Mutations in a minibinder against a ComA-related protein from Oceanicaulis

The binder covered a stretch of β-strands and adjoining loops on the target, a ComA-related protein from Oceanicaulis. This surface mixed hydrophobic side chains with polar groups and exposed backbone. All structures and binding effects described here were computed, and none was measured in a laboratory.

Target sequence: MNVDQLNARAEGRLAGLVGLEVLEATQTRIRGALVVRPELQAPTGFLHTATIIAMLDTLAGYGAGMNMPDRAIGFTTIEVSSSFFGTAREGRVIGEAVPIHRGSTTQVWSANCWREGDNKEIAVFRCTQMVLYPQRRGDHKED

Starting binder sequence: SRLLRFLRRVGEQADEGDEVNGEDDEILEEVFLRQARADPERLERFFRRLLRRLAGNDENMAVMHRAARRVARRLEEEEAQ

Here is the predicted structure of the unmutated complex.
């Protein structure tokens, strides 16, 4: 799946709502951007931490989706951890997700984001997904 | 503890001859250990929900059974110290 396909999938979904644009997508890196606007801010004027999580979780999920093992039907996120040590009040925020582990039953993705204007890192993120497989069909041995 | 008894029961379903996917098993073990240390009751609820969601998925259930056994062993070792 390429950048255009990923951006098309965002329409009508959370990624589209926050304005996330995927800039680069390979099996080992998903990079995207969003433009800060008032709807993405907390009442304090800081970029809402939920916005940052929406962006970084989406980029990590795209990465996992591009790395699904054979017969896998999807994934479910079982842990998310993030630390916030900066913010953005305007301009673009760039995010990037990279894999830590791409296993048959789990994946772990790391992500971070920074202000485009001065490259100041504002958050780090990590998640663990369980890879999902189809349920066993009820085929019987010679019946 | 209640969590430990639960995990032991689930872990008993792990096959003795199951192949270990070492990295997947280690990752799940560490995730569940962090959750167990933070809030054992919450981890038990989450683990039960995950087992229900994964029911019928042979590969997923095998790794969950092994994770329960591994986490139970780690918790037992910590209590012994």
């Amino acid at each position: 799946m390429n950048v255009d396909q990923l951006n098309a999938r965002a329409e009508g979904r959370l990624a589209g709502l926050v304005g996330l644009e995927v800039l680069e997508a390979t099996q080992t890196r998903i990079r995207g951007a969003l433009v800060v606007r008032p709807e993405l801010q907390a009442p304090t004027g800081f970029l809402h931490t939920a916005t940052i999580i929406a962006m970084l979780d989406t980029l990590a999920g795209y990465g996992a989706g591009m790395n699904m093992p054979d017969r896998a039907i999807g994934f479910t996120t079982i842990e998310v951890s993030s630390s916030f040590f900066g913010t953005a009040r305007e301009g673009r925020v760039i995010g990037e997700a990279v894999p830590i582990h791409r296993g048959s039953t789990t994946q772990v993705w790391s992500a971070n984001c920074w202000r485009e204007g001065d490259n100041k890192e504002i958050a780090v993120f990590r998640c663990t997904q369980m890879v999902l497989y189809p349920q066993r069909r009820g085929d019987h041995k010679e019946d | 503890s209640r969590l430990l008894r639960f995990l032991r029961r689930v872990g008993e379903q792990a096959d003795e001859g199951d192949e270990v996917n070492g990295e997947d098993d280690e990752i799940l073990e560490e995730v569940f250990l962090r959750q167990a240390r933070a809030d054992p009751e919450r981890l038990e609820r989450f683990f039960r929900r995950l087992l229900r969601r994964l029911a019928g998925n042979d590969e997923n259930m095998a790794v969950m059974h092994r994770a329960a056994r591994r986490v139970a062993r780690r918790l037992e070792e910590e209590e012994a110290q």

The binder was an 81-residue helical protein. Each mutant was built on the best design so far, called the template, and compared with it.

The first mutant was R9E/L54V. Binder Arg9, in helix 1, had no steady contact with the target, while Leu54, in helix 3, packed against target Met130. The pair was predicted to strengthen binding and became the template. Glu9 made no contact, Val54 only grazed target Met130 and Leu132, and binder Asp24 gained packing against target Gly103. These contacts did not clearly explain the gain, and neither mutation could be credited alone.

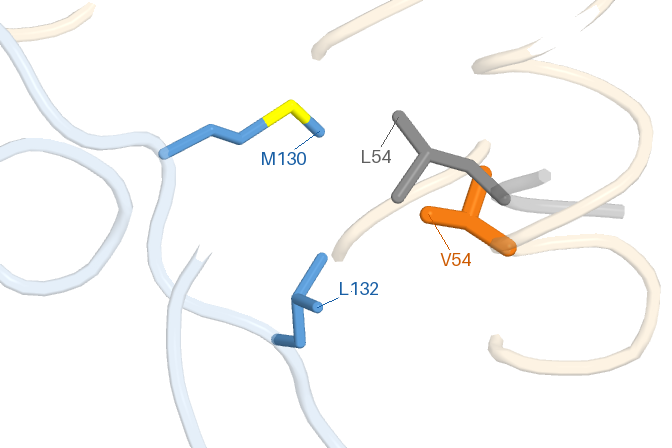
L54V beside target Met130 and Leu132, with the old side chain in gray, the new one in orange and target residues in blue. Only one of the repeated predictions is pictured each time, with dashes for its possible hydrogen bonds; the text counts only contacts that most of the models share.

F46I replaced a helix 3 phenylalanine that rested on target Ile78. It was predicted to be deleterious. Ile46 lost that contact, probably because the shorter, branched side chain could not span the gap. A hydrogen bond from binder Gln35 to the Ile78 backbone also disappeared.

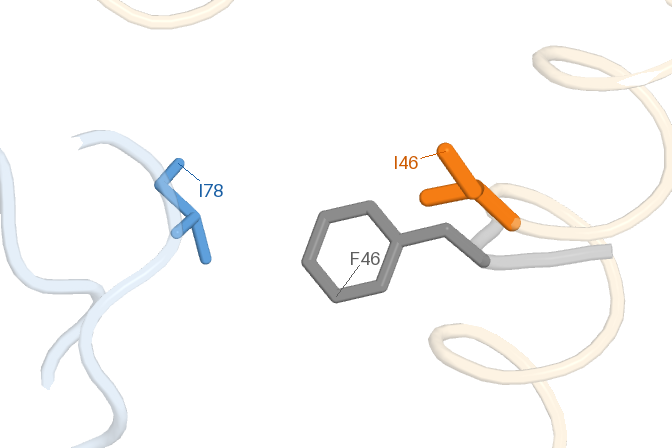
F46I with target Ile78.

A38R/L43F changed residues in helices 2 and 3, neither in steady contact with the target. The predicted effect was neutral, so the template stayed. The larger side chains did not engage the target either.

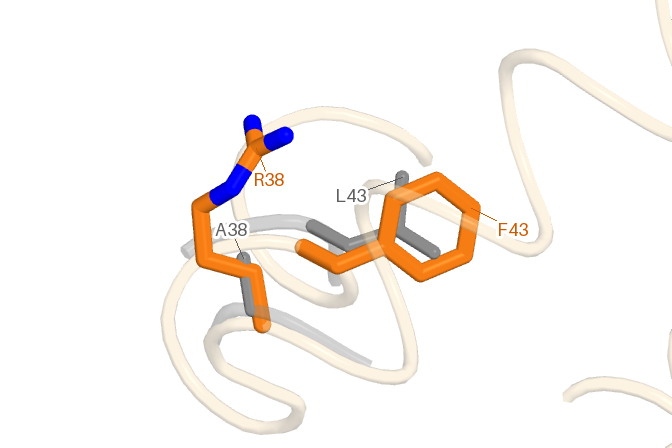
A38R/L43F, with no target residue close enough to be drawn.

N57S altered the loop between helices 3 and 4, where the asparagine lay against target Tyr133 and Pro134. This mutation was predicted to strengthen binding greatly and was carried forward in the template. Ser57 formed a hydrogen bond to the Tyr133 backbone. Its short side chain probably placed a hydroxyl at the right distance without crowding the target loop.

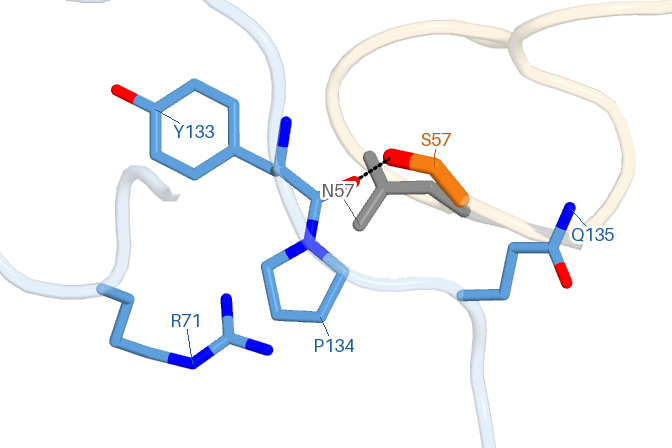
N57S with target Arg71, Tyr133, Pro134 and Gln135.

I27V shortened a helix 2 residue that packed against target His101, Thr106 and Val108. Predicted binding was essentially unchanged, and the mutation was not kept. Valine reached the same residues, suggesting that isoleucine's extra carbon was dispensable.

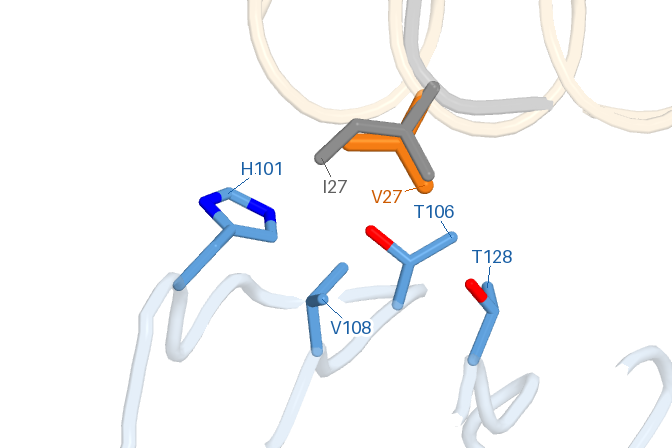
I27V with target His101, Thr106, Val108 and Thr128.

L33V changed a helix 2 leucine with no lasting target contact. It was predicted to be neutral and was set aside. Val33 likewise stayed out of the interface.

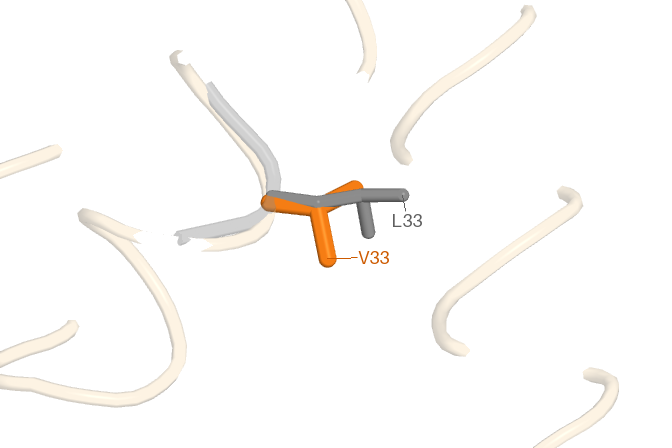
L33V, with no target residue near enough to be shown.

In F46H/E59R, the original Phe46 touched target Ile78, and Glu59, in helix 4, formed a salt bridge with target Arg71 and packed against Tyr133. The combination was expected to hurt. His46 only brushed Ile78, although binder Leu50 gained contact with it, and Arg59 kept the Tyr133 packing but lost the salt bridge. A smaller, more polar ring and a positive charge near Arg71 were both plausible causes.

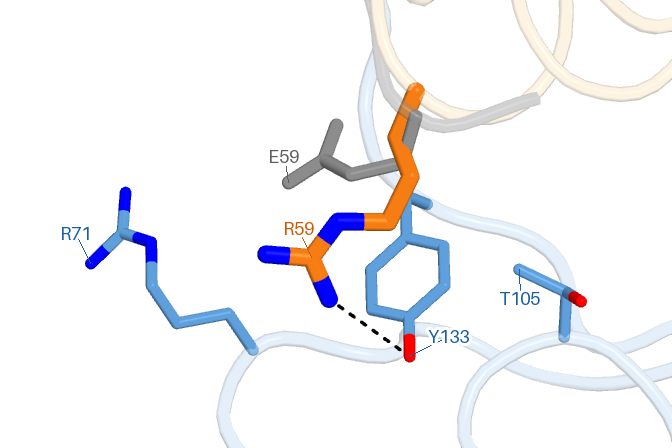
E59R with target Arg71, Thr105 and Tyr133.

D24T replaced a helix 2 aspartate that hydrogen-bonded to target His101, Ser104, Thr105 and Thr106, including the backbone of the Ser104–Thr106 stretch. Binding was predicted to weaken sharply. Thr24 kept hydrogen bonds to His101 and Thr106 but lost those to the backbone. A carboxylate can accept hydrogen bonds from several donors at once, which a lone hydroxyl probably could not match in this loop.

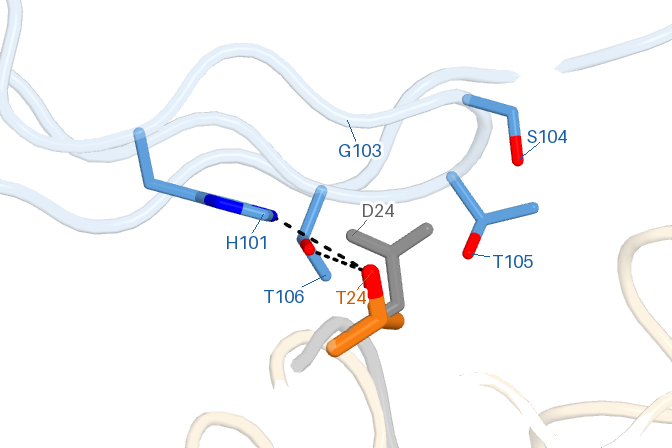
D24T with target His101, Gly103, Ser104, Thr105 and Thr106.

S57Y/E59N changed the serine bonded to the target's Tyr133 backbone and the glutamate paired with target Arg71. This mutant was predicted to be strongly deleterious. Tyr57 lay against Pro134 and Gln135 without the hydrogen bond, Asn59 lost touch with the target, and binder Ala55 lost its backbone hydrogen bond to Gln135. The bulky ring may have displaced the loop, though the missing salt bridge could also have contributed.

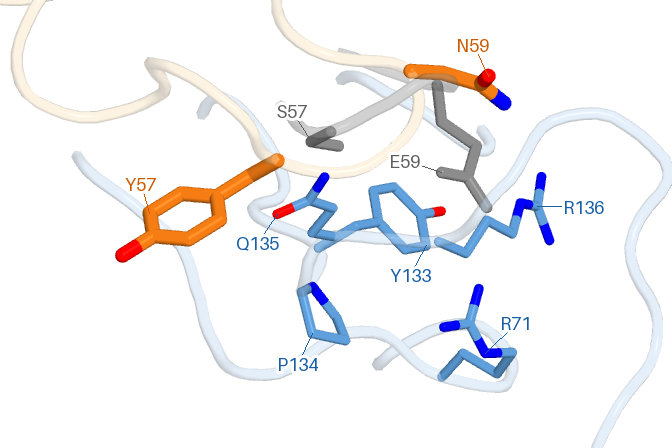
S57Y/E59N with target Arg71, Tyr133, Pro134, Gln135 and Arg136.

D24N/R34K made conservative changes in helix 2, where Asp24 bonded to the target's Ser104–Thr106 stretch and Arg34 formed a salt bridge with target Glu79. A large loss of binding was predicted. Lys34 preserved the salt bridge, whereas Asn24 no longer bonded to Thr105 or to the Ser104 backbone. Together with D24T, this suggested a need for the charged carboxylate, although a cost from lysine could not be excluded.

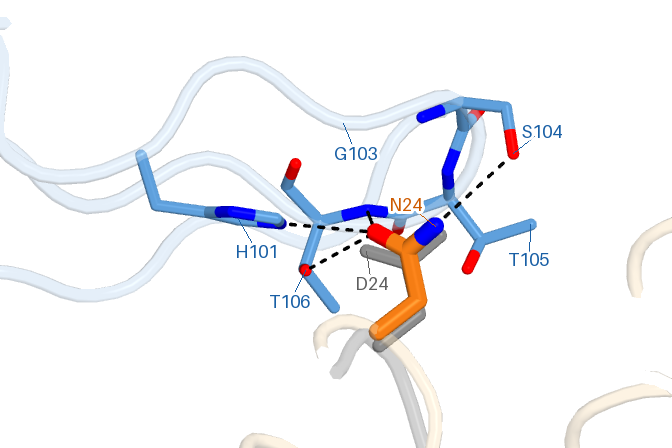
D24N with target His101, Gly103, Ser104, Thr105 and Thr106.

L50F/S57E replaced a helix 3 leucine lying on target Met130, along with the serine bonded to the Tyr133 backbone. The pair was expected to hurt badly. Phe50 touched Met130 and Leu132, and Glu57 packed along Tyr133, Pro134 and Gln135 without the hydrogen bond. Binder Asp24 also lost its bond to the Thr106 backbone. Extra packing seemed a poor substitute for well-placed polar contacts, but either mutation could have been responsible.

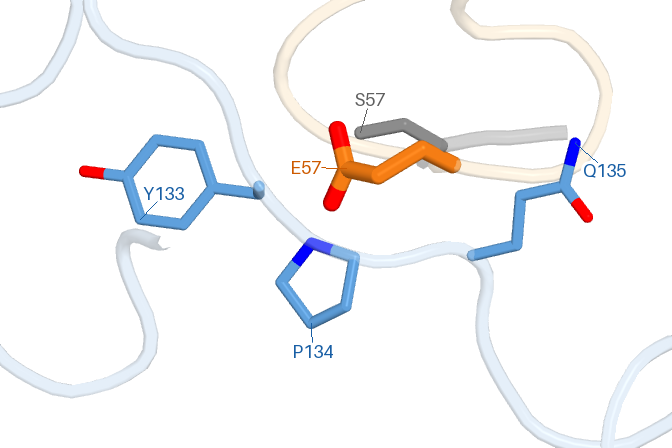
S57E with target Tyr133, Pro134 and Gln135.

R34F/Q35I changed neighbors in helix 2: the arginine paired with target Glu79 and the glutamine hydrogen-bonded to the target's Ile78 backbone. These mutations were predicted to weaken binding greatly. Neither new residue held a contact, presumably because hydrophobic side chains offered nothing to a carboxylate or to polar backbone atoms.

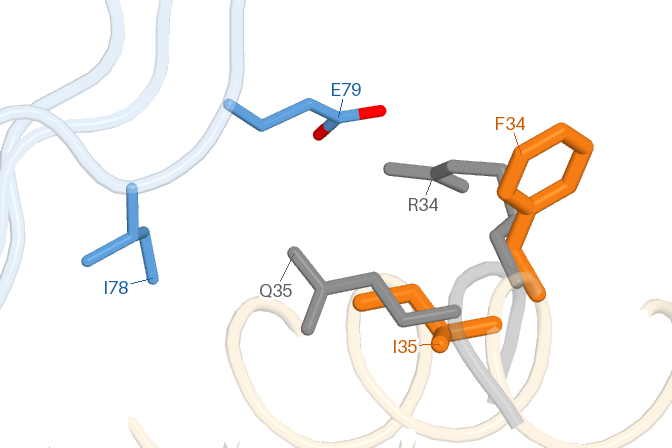
R34F/Q35I with target Ile78 and Glu79.

L50M/M64F changed residues in helices 3 and 4 that both packed against target Met130. The predicted effect was deleterious. Met50 made only glancing contact with Thr76 and Met130, while Phe64 stayed on Met130. Looser packing at position 50 or the rigid ring at 64 may have spoiled the fit.

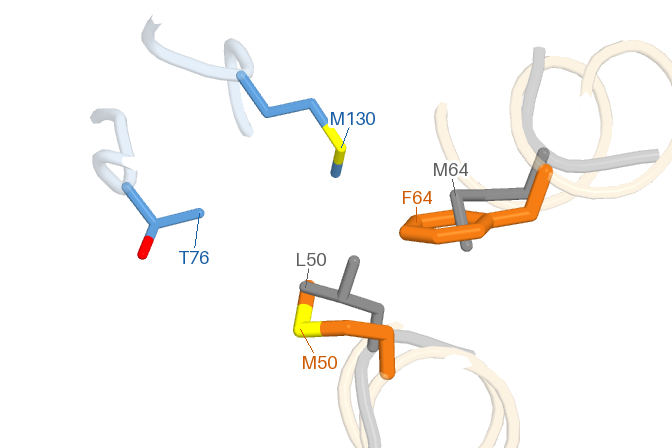
L50M/M64F with target Thr76 and Met130.

L50F/N60Q combined a change at the leucine on target Met130 with one at a helix 4 asparagine that hydrogen-bonded to the backbone of target Val131 and Tyr133. Predicted binding fell steeply. Phe50 remained on Met130, but Gln60 traded the hydrogen bonds for packing against Leu132. Binder Phe46 and Ala55 also lost their contacts. Glutamine's extra carbon probably put its amide out of register, though Phe50 may have shared the blame.

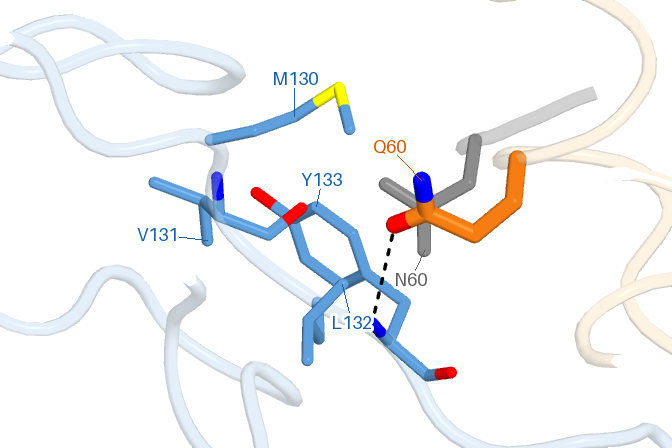
N60Q with target Met130, Val131, Leu132 and Tyr133.

L50K changed only the leucine that rested on target Met130. It was predicted to be highly deleterious. Lys50 still packed there, so the contacts alone did not explain the loss. A likely reason was the cost of placing an unpaired charge in hydrophobic surroundings.

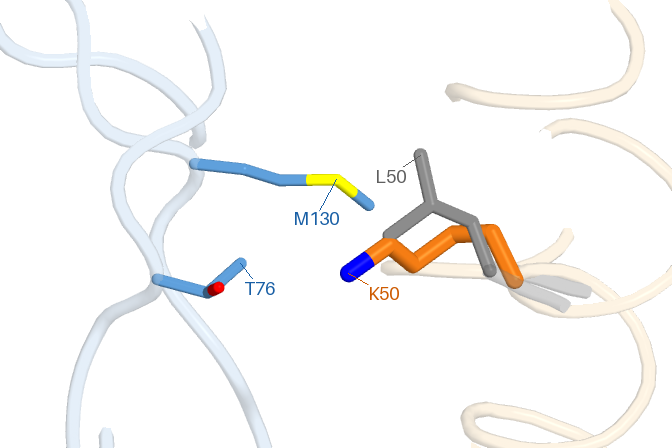
L50K with target Thr76 and Met130.

Q35Y/V63L replaced the glutamine bonded to the target's Ile78 backbone and a helix 4 valine touching target Thr105. The mutant was expected to hurt binding. Tyr35 made no steady contact, and although Leu63 reached Met130 as well as Thr105, binder Ile27 and Leu28 lost their packing against Thr106. The larger side chains may have nudged helix 2 out of position.

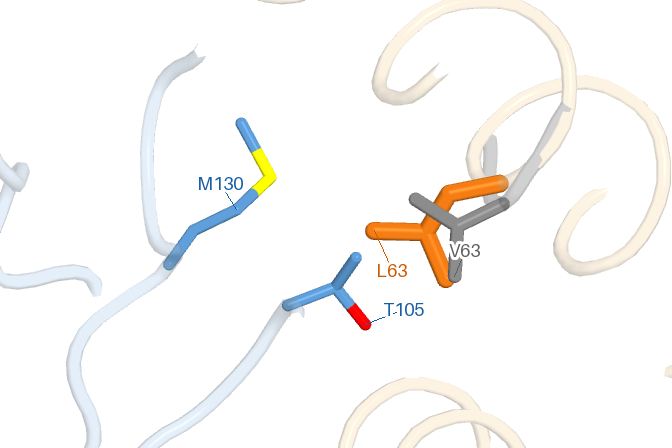
V63L with target Thr105 and Met130.

D58E lengthened a helix 4 aspartate that packed against target Arg136 and formed a salt bridge with it. The change was predicted to be neutral and was not adopted. Glu58 lost the packing but kept the salt bridge, suggesting that charge mattered more than length.

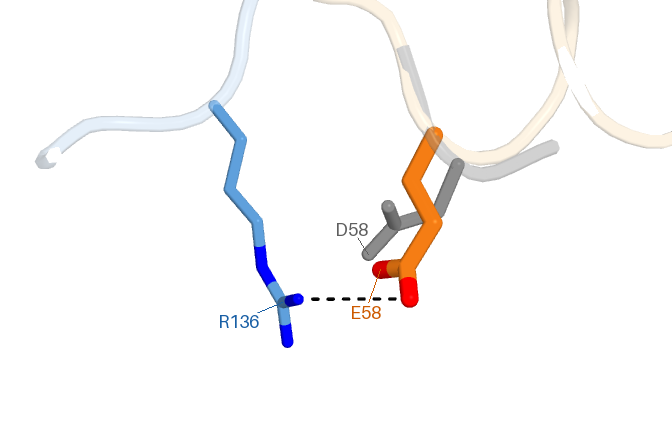
D58E with target Arg136.

In I27T/R34Y, the isoleucine had packed against target His101, Thr106 and Val108, and the arginine had paired with target Glu79. Binding was predicted to be much weaker. Thr27 touched only Thr106, and Tyr34 had no steady partner. Since the similarly sized valine had been tolerated at 27, threonine's polarity was one likely cause, and the lost salt bridge was another.

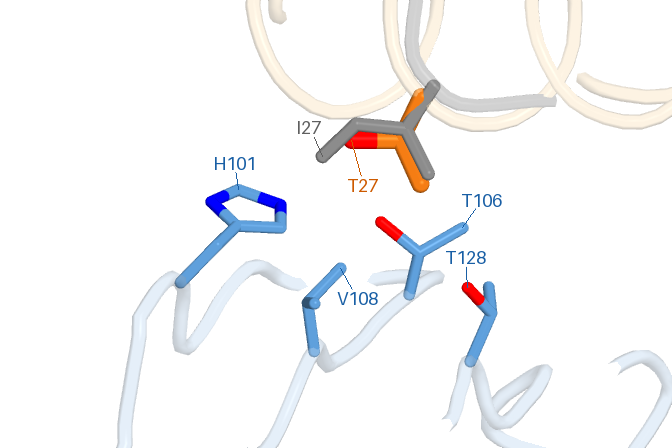
I27T with target His101, Thr106, Val108 and Thr128.

F46W enlarged the ring lying on target Ile78. It was expected neither to help nor to hurt, and the template remained. Trp46 kept the packing, consistent with a need for a large aromatic side chain. Binder Gln35 lost its hydrogen bond to the Ile78 backbone at no evident cost, so that bond was probably not essential.

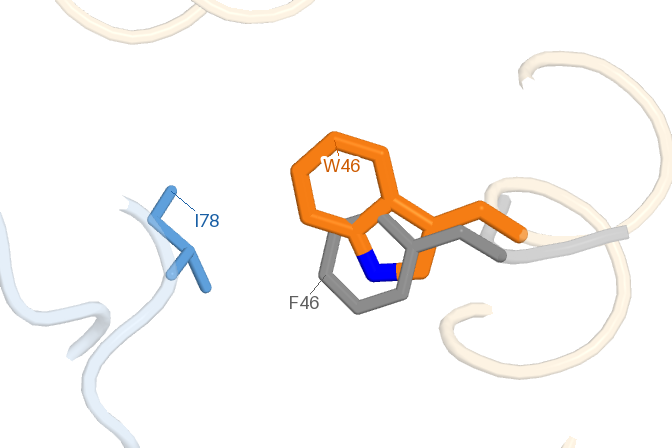
F46W with target Ile78.

The best design overall carried R9E/L54V/N57S. It was predicted to bind much more strongly than the starting design, with a confidently modelled interface.

Final binder sequence: SRLLRFLREVGEQADEGDEVNGEDDEILEEVFLRQARADPERLERFFRRLLRRVAGSDENMAVMHRAARRVARRLEEEEAQ

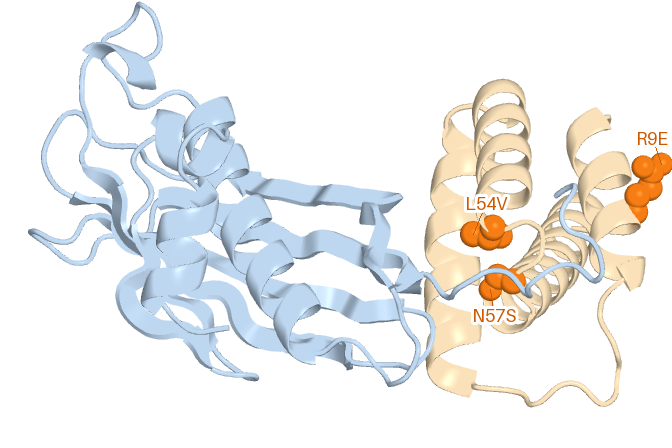
The final complex, with the target in pale blue, the binder in pale orange and the side chains that differ from the start as orange spheres.

The predictions favored short polar side chains fitted to the target's exposed backbone. The clearest cases were binder Asp24 at target Ser104–Thr106 and Ser57 at Tyr133. Asn60 at Val131 and Tyr133 appeared similar, though it was never changed alone.

Hydrophobic packing also carried the modelled interface. It favored isoleucine or valine at binder position 27 against target His101, Thr106 and Val108, phenylalanine or tryptophan at 46 against Ile78, and leucine at 50 against Met130. On less direct evidence, the predictions favored complementary charges: binder Arg34 for target Glu79, an acid at 58 for Arg136, and Glu59 for Arg71. Positions 33, 38 and 43 tolerated the changes tried but offered no gain.

The changes to avoid, by these predictions, were replacing the carboxylate at 24, shrinking the aromatic residue at 46 and putting lysine at 50. Mutants with larger residues at 57 or 60, or with a broken salt bridge, also fared poorly, although each carried a second mutation.